User: The target is a Bacteroidota protein annotated as an outer membrane insertion C-signal, and the binder is a 75-residue minibinder.

Target sequence: MKNLLKSLFAIVFLAIGATQAKAQIYKTSLGLSVDFGDGSTMVGPAVKHFFDKNNAGQAEVVFGDHFTKLQVMYTYNQGISGARGLDWYVGVGPALGFAKGGDTQFAIVPMAGLEYKINGAPIAFSFDWRPNFWLSNGGDSNVGRFGFGLKFTL

Starting design: MSIEELIEITRMFIAMNEAFLKKFIDYKEKVERESKGGKDAPEIFILELAIALQIAIITTLKEKLAEQLEELANQ

Predicted structure:
């Protein structure tokens, strides 16, 4: 378990350090994510990095009352015609959840949402629906989860 | 957007992230006190990674701010 977590975070840090010269609005954004909805509200650091025009990786660690979640996501992003700076995205990725008492939980989290990069400013907002399909401990689902991101674009 | 406006935005992001870093550190310390494993609780490892990520974000923003201030000084 700890070695897997170290590997996942190494991937996140490598993504922060990676750069590519590609035609896109921004390559890397970083800031905060709010994961909210049914249950609890969680907040934490987040980063998004485009590997090319459409394909990005995203990582965040969010904390709320007695629960911490590490989320890694792959997203496909595409601009919306006639709406400069606005992208839709869909994605999927694993999540690890850590409840008080040390039980580790694993989920698959699909997502769909919108991201708006303000033209002429280094600011991006995002909003998505991210149902959590917990596969551990007998399975469970929480479809009423949403994310809001506020990030600085490099 | 003017360089002065960019500087203000960058400072706002730094301040926001620094405030949350303090909250995350405080939360980690609470977990250390209250968890059976203390510093060895599994959530401590992930909280340490989150704090490291938060610090990396703040450092990157401060480097960006330094670039912006140099640009302003060269006008």
């Amino acid at each position: 378990m700890k070695n897997l977590l170290k590997s996942l975070f190494a991937i996140v840090f490598l993504a922060i350090g990676a750069t590519q010269a590609k035609a896109q609005i921004y390559k890397t954004s970083l800031g905060l994510s709010v994961d909210f909805g049914d249950g609890s509200t969680m907040v934490g650091p987040a980063v998004k990095h485009f590997f090319d025009k459409n394909n990005a990786g995203q990582a965040e660690v969010v904390f709320g009352d007695h629960f911490t979640k590490l989320q890694v996501m792959y997203t496909y992003n595409q601009g919306i015609s006639g709406a400069r700076g606005l992208d839709w995205y869909v994605g999927v990725g694993p999540a690890l959840g850590f409840a008080k008492g040390g039980d580790t939980q694993f989920a698959i989290v699909p997502m769909a949402g919108l991201e708006y990069k303000i033209n002429g400013a280094p600011i991006a907002f995002s909003f998505d629906w991210r149902p959590n399909f917990w596969l551990s401990n007998g399975g469970d689902s929480n479809v009423g989860r949403f994310g809001f991101g506020l990030k600085f674009t490099l | 957007m003017s360089i002065e406006e960019l500087i203000e935005i960058t400072r706002m992001f730094i301040a926001m992230n620094e405030a949350f870093l303090k909250k995350f550190i405080d939360y980690k310390e609470k977990v250390e006190r209250e968890s059976k494993g203390g510093k060895d609780a599994p959530e401590i490892f992930i909280l340490e990674l989150a704090i490291a990520l938060q610090i990396a974000i703040i450092t990157t923003l401060k480097e960006k701010l330094a670039e912006q201030l140099e640009e302003l000084a060269n006008q």

How does this design sit on the target?

Expert: Every structure and outcome here is computed, and none is measured. The binder lays two helices across a largely hydrophobic face of the target's strands. On the first helix, L6, I9 and F13 cover the patch around target P122, I123 and F152, while F20, F24 and Y27 run from target V43 toward F63. On the second, I46 lies by target F98, and I57, T60 and L61 gather around target L30.

User: What is the net effect on binding of I9E with L47V?

Expert: A large predicted loss. In the starting design, I9 nestles against target P122, I123 and F152, and L47, on the second helix, meets target F63. The variant cannot be placed reliably, so its contacts are unknown. Burying a charged glutamate in a greasy patch is a plausible cause, though the shorter valine may contribute.

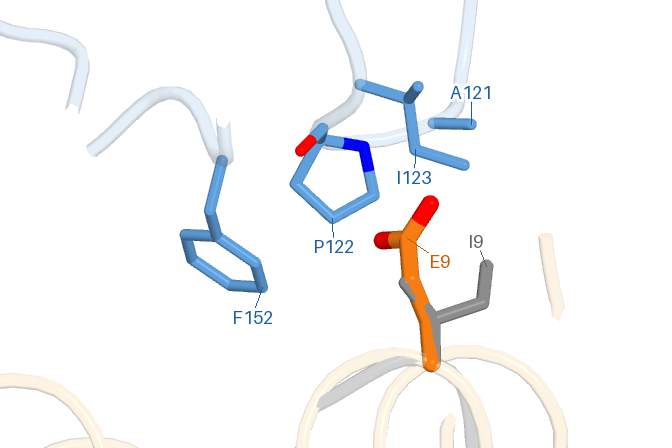
I9E, overlaid on the earlier pose beside target P122, I123 and F152, with the old side chain gray, the new one orange and target residues blue. In every panel, a dashed line is a polar contact in that particular model; the text follows the consensus of the predictions, so the two can differ.

User: Is binding lost with F20V?

Expert: Yes, predicted binding declines. F20 reaches from the first helix to target L32 and V43, whereas valine reaches only L32. Nearby contacts shift too, with binder L47 and A50 leaving target F63. The short, branched side chain probably covers these strands too thinly.

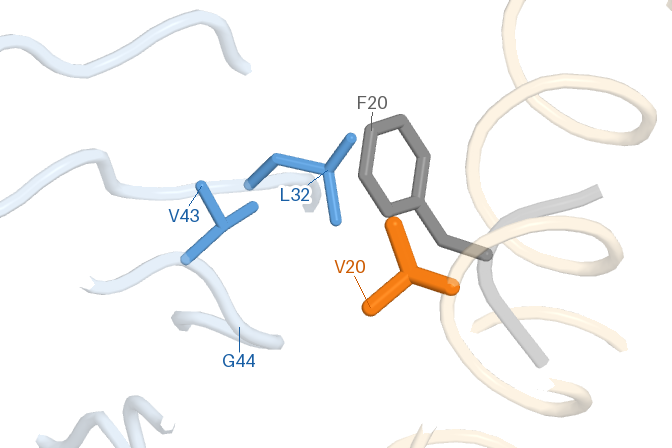
F20V beside target L32, V43 and G44.

User: In what direction, if any, would F45V move binding?

Expert: It is expected to stay put. F45, on the second helix, rests against L5 and K6 near the target's N-terminus, while valine finds no lasting partner. Those contacts appear dispensable, and the starting design remains the best design so far.

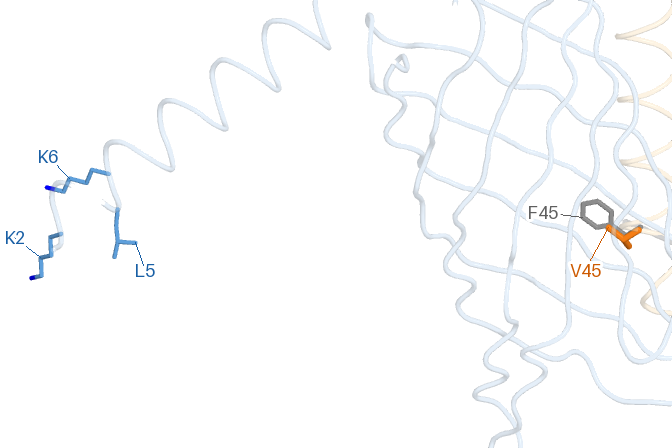
F45V near target K2, L5 and K6.

User: Would D40E with L53R likely compromise the binder's hold?

Expert: Yes, the modelled hold is far weaker. Both sit on the second helix, where neither aspartate nor glutamate at 40 steadily engages the target. Arginine at 53 keeps leucine's contact with target P45 and adds target F13, but binder F45 loses target L5 and binder L49 loses target F9. A charge in these nonpolar surroundings is the likelier problem, although the pair does not isolate it.

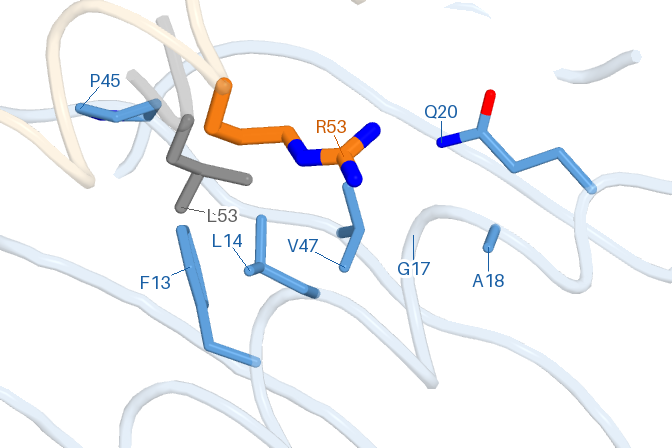
L53R among target F13, P45 and V47.

User: If we make L61A, do we lose affinity?

Expert: Yes, predicted affinity falls sharply. L61, late in the second helix, bridges target L30 and F152, and with alanine no dependable bound arrangement emerges. A methyl group cannot fill leucine's space, which suggests that this position is a hydrophobic anchor.

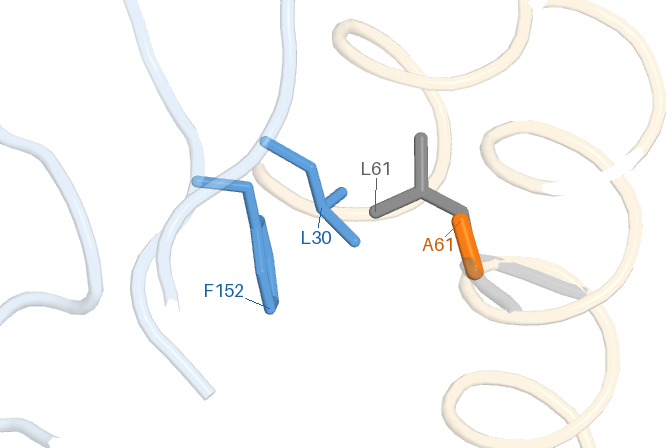
L61A, overlaid on the earlier pose beside target L30 and F152.

User: If we swap in L6D and F24M, does the binder hold on any differently?

Expert: Yes, it is predicted to lose much of its hold. L6 sits against target P122, whereas aspartate only grazes that loop. Methionine at 24 keeps the ring's contacts with target P45 and F63 but drops G44. Binder F20 spreads onto target G44 and F63, while binder L47 and A50 leave F63. Poorer nonpolar packing at either substituted site could be responsible.

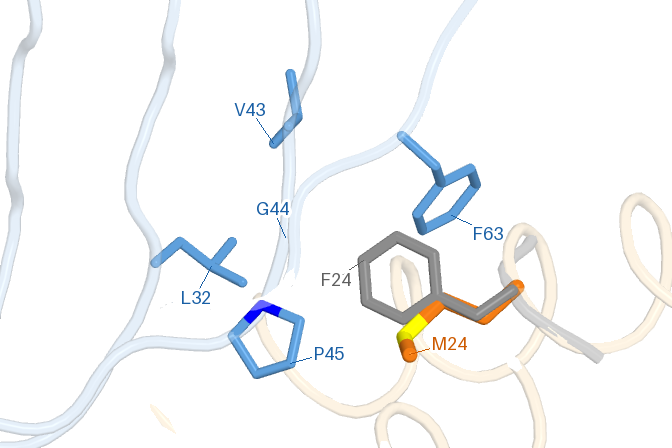
F24M beside target V43, G44, P45 and F63.

User: What is the net effect of M1Y with Q54V?

Expert: A large loss in computed binding. At the binder's N-terminus, tyrosine keeps methionine's contact with target A121 and adds G120. On the second helix, valine meets target P45 just as glutamine does. These contacts do not explain the drop.

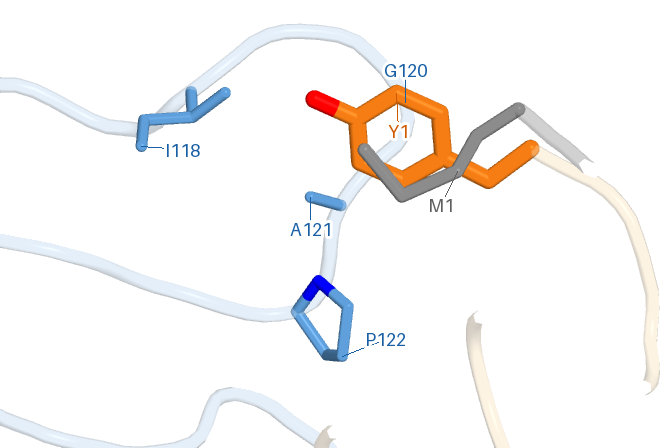
M1Y beside target G120, A121 and P122.

User: Is binding lost with M16L and F20Q?

Expert: No, a gain is predicted, and this variant becomes the best design so far. M16 lies against target L32 and L150, which leucine only brushes. Glutamine at 20 retains phenylalanine's contacts with target L32 and V43, adds G44, and hydrogen-bonds to the V43 backbone. Unlike valine, it seems to have both the reach and the polar tip to suit this strand, but the two substitutions cannot be credited separately.

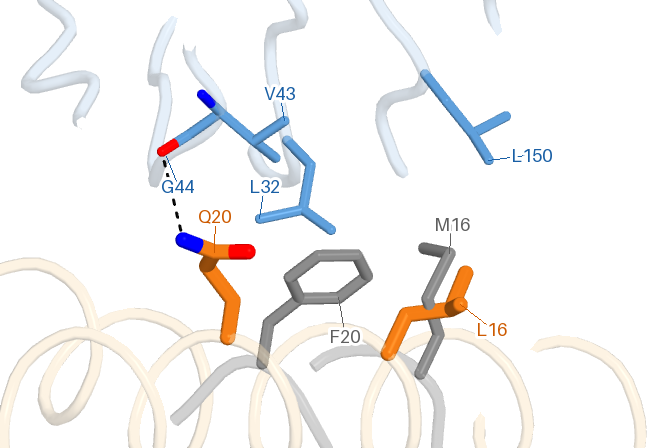
F20Q and M16L with target L32, V43, G44 and L150.

User: From there, which way would Y27K with I46V move binding?

Expert: Neither way, by prediction. Y27 now touches target F63 and H66; lysine keeps F63 and hydrogen-bonds to the backbone of target D65. Valine at 46 keeps isoleucine's contacts with target T68 and F98 but gives up L70. The changes may be minor or may offset each other, and neither is carried forward.

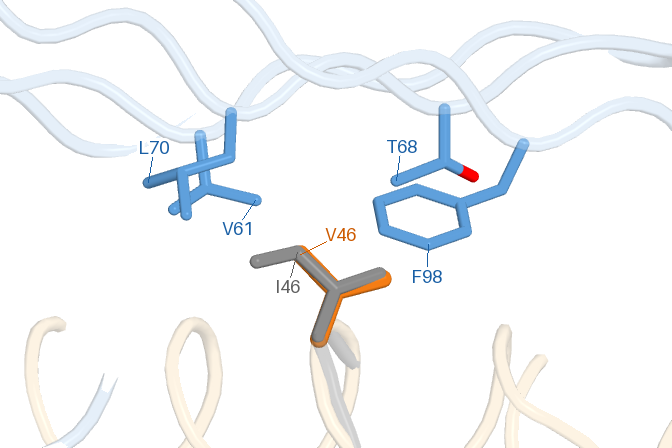
I46V near target T68, L70 and F98.

User: Would L6E with I9V likely compromise the hold?

Expert: Yes, the expected hold weakens. Both L6 and I9 lean on target P122. Glutamate at 6 has no stable contact, and valine at 9 retains only target I123 and F152. Leaving that proline's nonpolar ring less covered is a reasonable explanation.

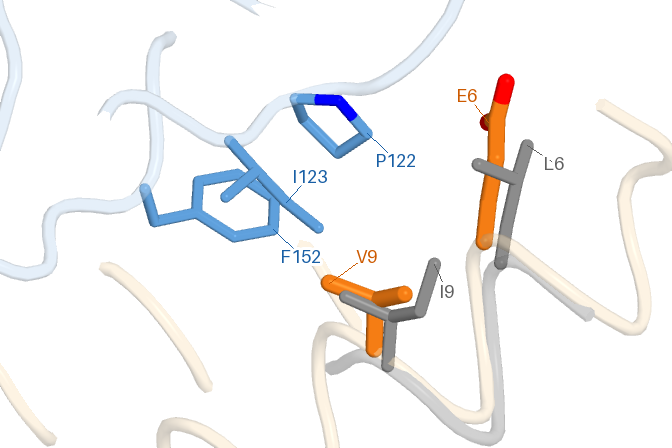
I9V and L6E beside target P122, I123 and F152.

User: If we make Y27I and F45M, do we lose affinity?

Expert: Yes, modelled affinity falls. Isoleucine at 27 loses tyrosine's contacts with target F63 and H66, while methionine at 45 keeps target L5 and trades K6 for K2. Binder Q20 also loses its hydrogen bond to target V43. Since position 45 tolerates valine, suspicion falls on 27, where tyrosine and lysine both reach the target and the shorter isoleucine does not.

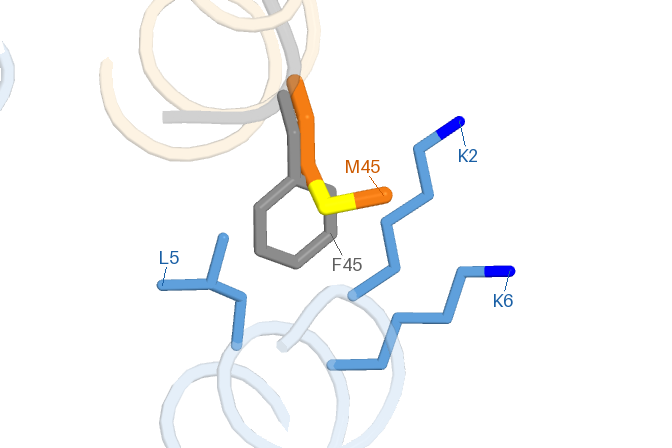
F45M near target K2, L5 and K6.

User: With E43F swapped in, does the binder hold on any differently?

Expert: Yes, it is predicted to hold on better. E43, early in the second helix, hydrogen-bonds to the backbone of target G101. Phenylalanine instead settles among target H66, F67, F98, A99 and K100, and binder V31 also reaches K100. The ring's broad packing apparently outweighs the loss of that bond and of the one from binder Q20. E43F joins M16L and F20Q in the best design so far.

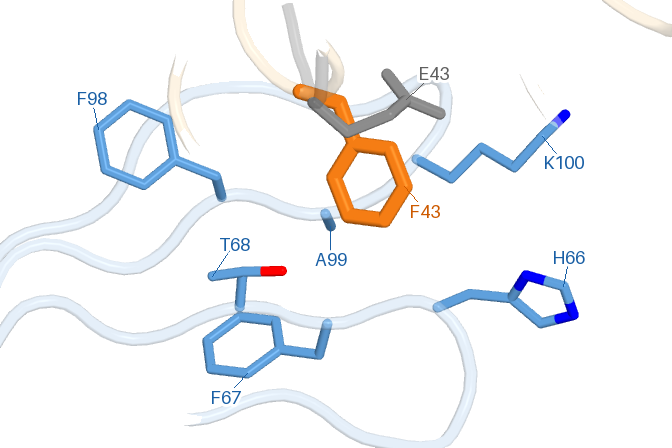
E43F, with the old binder overlaid on the new pose, among target H66, F67, F98, A99 and K100.

User: What is the net effect of adding F24E and I46G?

Expert: A net gain in predicted binding, so both are carried forward. F24 covers target G44, P45 and F63, of which glutamate keeps only F63. I46 presses against target V61, T68, L70 and F98, a surface that glycine merely skims. Meanwhile, binder Q20 regains its bond to the target V43 backbone, binder F43 shifts from target F98 to T68, and binder F45 picks up F98.

Removing bulk may let the helices settle differently, though the contacts alone do not account for the gain. That F24 can be spared here also hints that L6D is the costly half of the L6D and F24M pair.

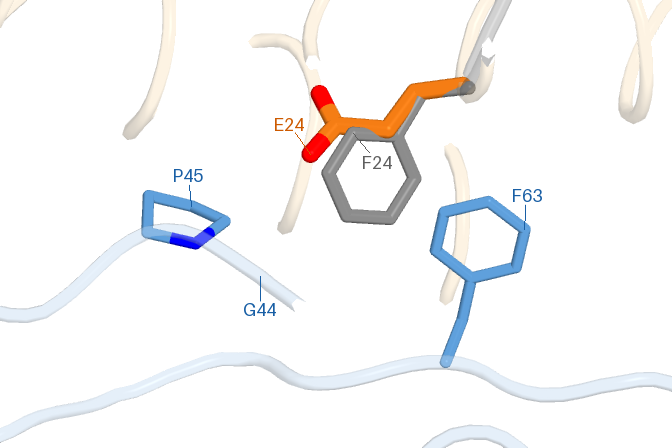
F24E, with the old binder overlaid on the new pose, beside target G44, P45 and F63.

User: Is binding lost with M1Y and A52D?

Expert: No, computed binding is preserved, and the best design so far is unchanged. Tyrosine again adds target G120 to the A121 contact. A52, on the second helix, has no regular partner, and aspartate only just reaches target K6. This points toward Q54V as the cause of the earlier loss with M1Y, although the surrounding design differs.

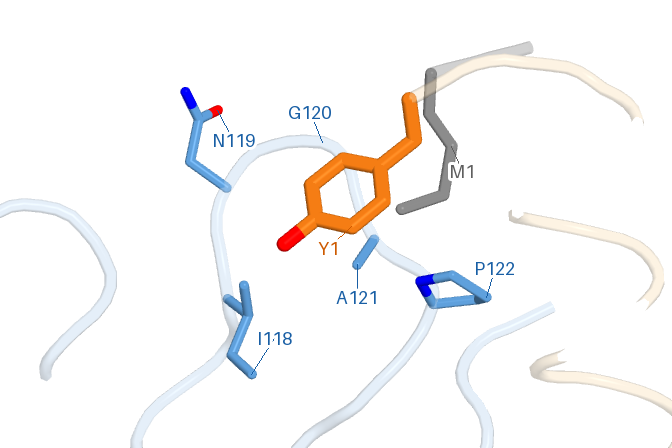
M1Y near target N119, G120, A121 and P122.

User: In what direction, if any, would A52S with I57L move binding?

Expert: Predicted binding stays level, and neither is kept. Serine at 52, like alanine, stays clear of the target. Leucine at 57 preserves isoleucine's contacts with target L30 and P45 and exchanges V47 for A46. This site seems to accept either shape of a similarly sized hydrophobic side chain.

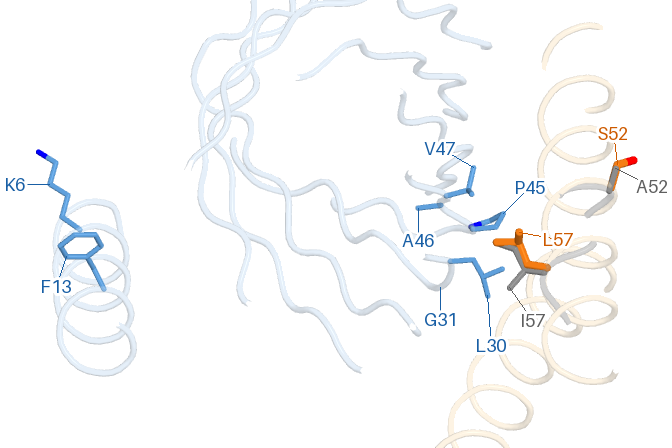
I57L and A52S with target L30, P45, A46 and V47.

User: Would F43H likely compromise the hold?

Expert: Unlikely; the modelled hold is about the same, so phenylalanine stays. Histidine keeps target H66, A99 and K100, loses F67, and hydrogen-bonds to T68 where phenylalanine simply rests against it. Target K100 loses its contact with binder V31 and its salt bridge with binder D40. A flat ring with a new polar bond may make up for those losses.

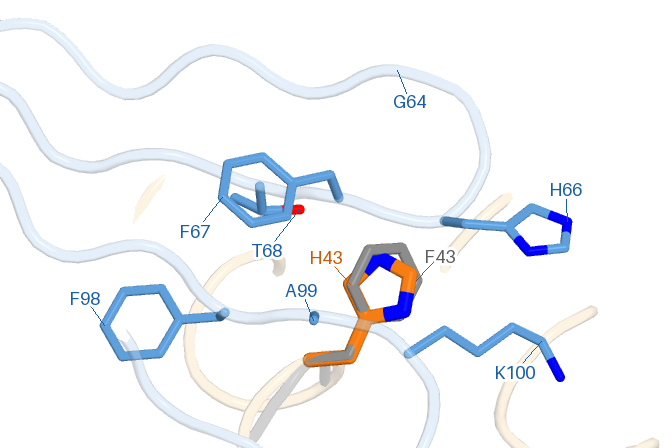
F43H among target H66, F67, T68, A99 and K100.

User: If we make A56L, do we lose affinity?

Expert: No, expected affinity is kept. A56, on the second helix, touches target F13, while leucine makes no persistent contact; elsewhere, binder L16 gains target L32. The added bulk appears to bring no benefit, and the substitution is not retained.

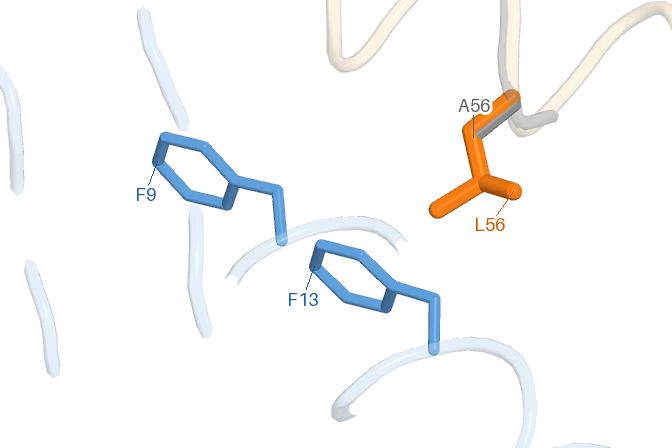
A56L near target F9 and F13.

User: Which design comes out best overall?

Expert: The one carrying M16L, F20Q, F24E, E43F and I46G. Its predicted binding is far better than that of the starting design, and its interface is modelled with confidence.

Final design: MSIEELIEITRMFIALNEAQLKKEIDYKEKVERESKGGKDAPFIFGLELAIALQIAIITTLKEKLAEQLEELANQ

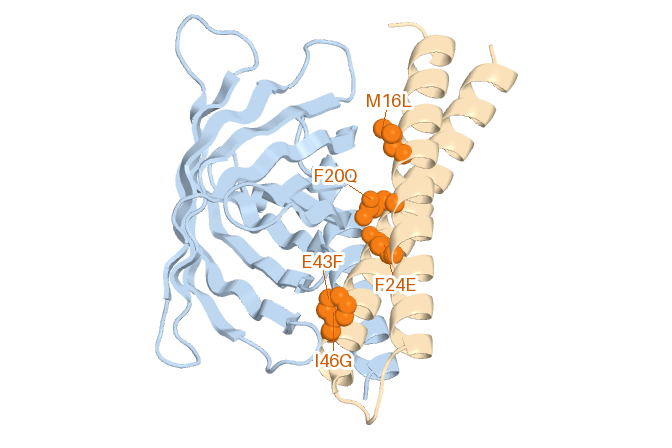
The whole final complex, with the target pale blue, the binder pale orange and the side chains that differ from the start as orange spheres.

User: What does this target want from a binder?

Expert: The predictions favor hydrophobic cover over target L30, P122, I123 and F152. Binder L61 is the clearest anchor, and paired substitutions support L6 and I9. At binder position 43 they favor a ring, phenylalanine or histidine, between target H66 and K100. Position 20 seems to need enough reach for target V43, with glutamine, alongside L16, offering a backbone hydrogen bond. Position 27 appears to want a long side chain that reaches target F63.

More hydrophobic bulk is not always preferred: binder E24 and G46 are favored as a pair, and positions 45, 52, 56 and 57 tolerate some change. The predictions argue against shrinking binder L61 to alanine or putting valine at 20. Less certainly, because the evidence comes from pairs, they also argue against acidic residues at 6 and 9, isoleucine at 27, arginine at 53 and valine at 54.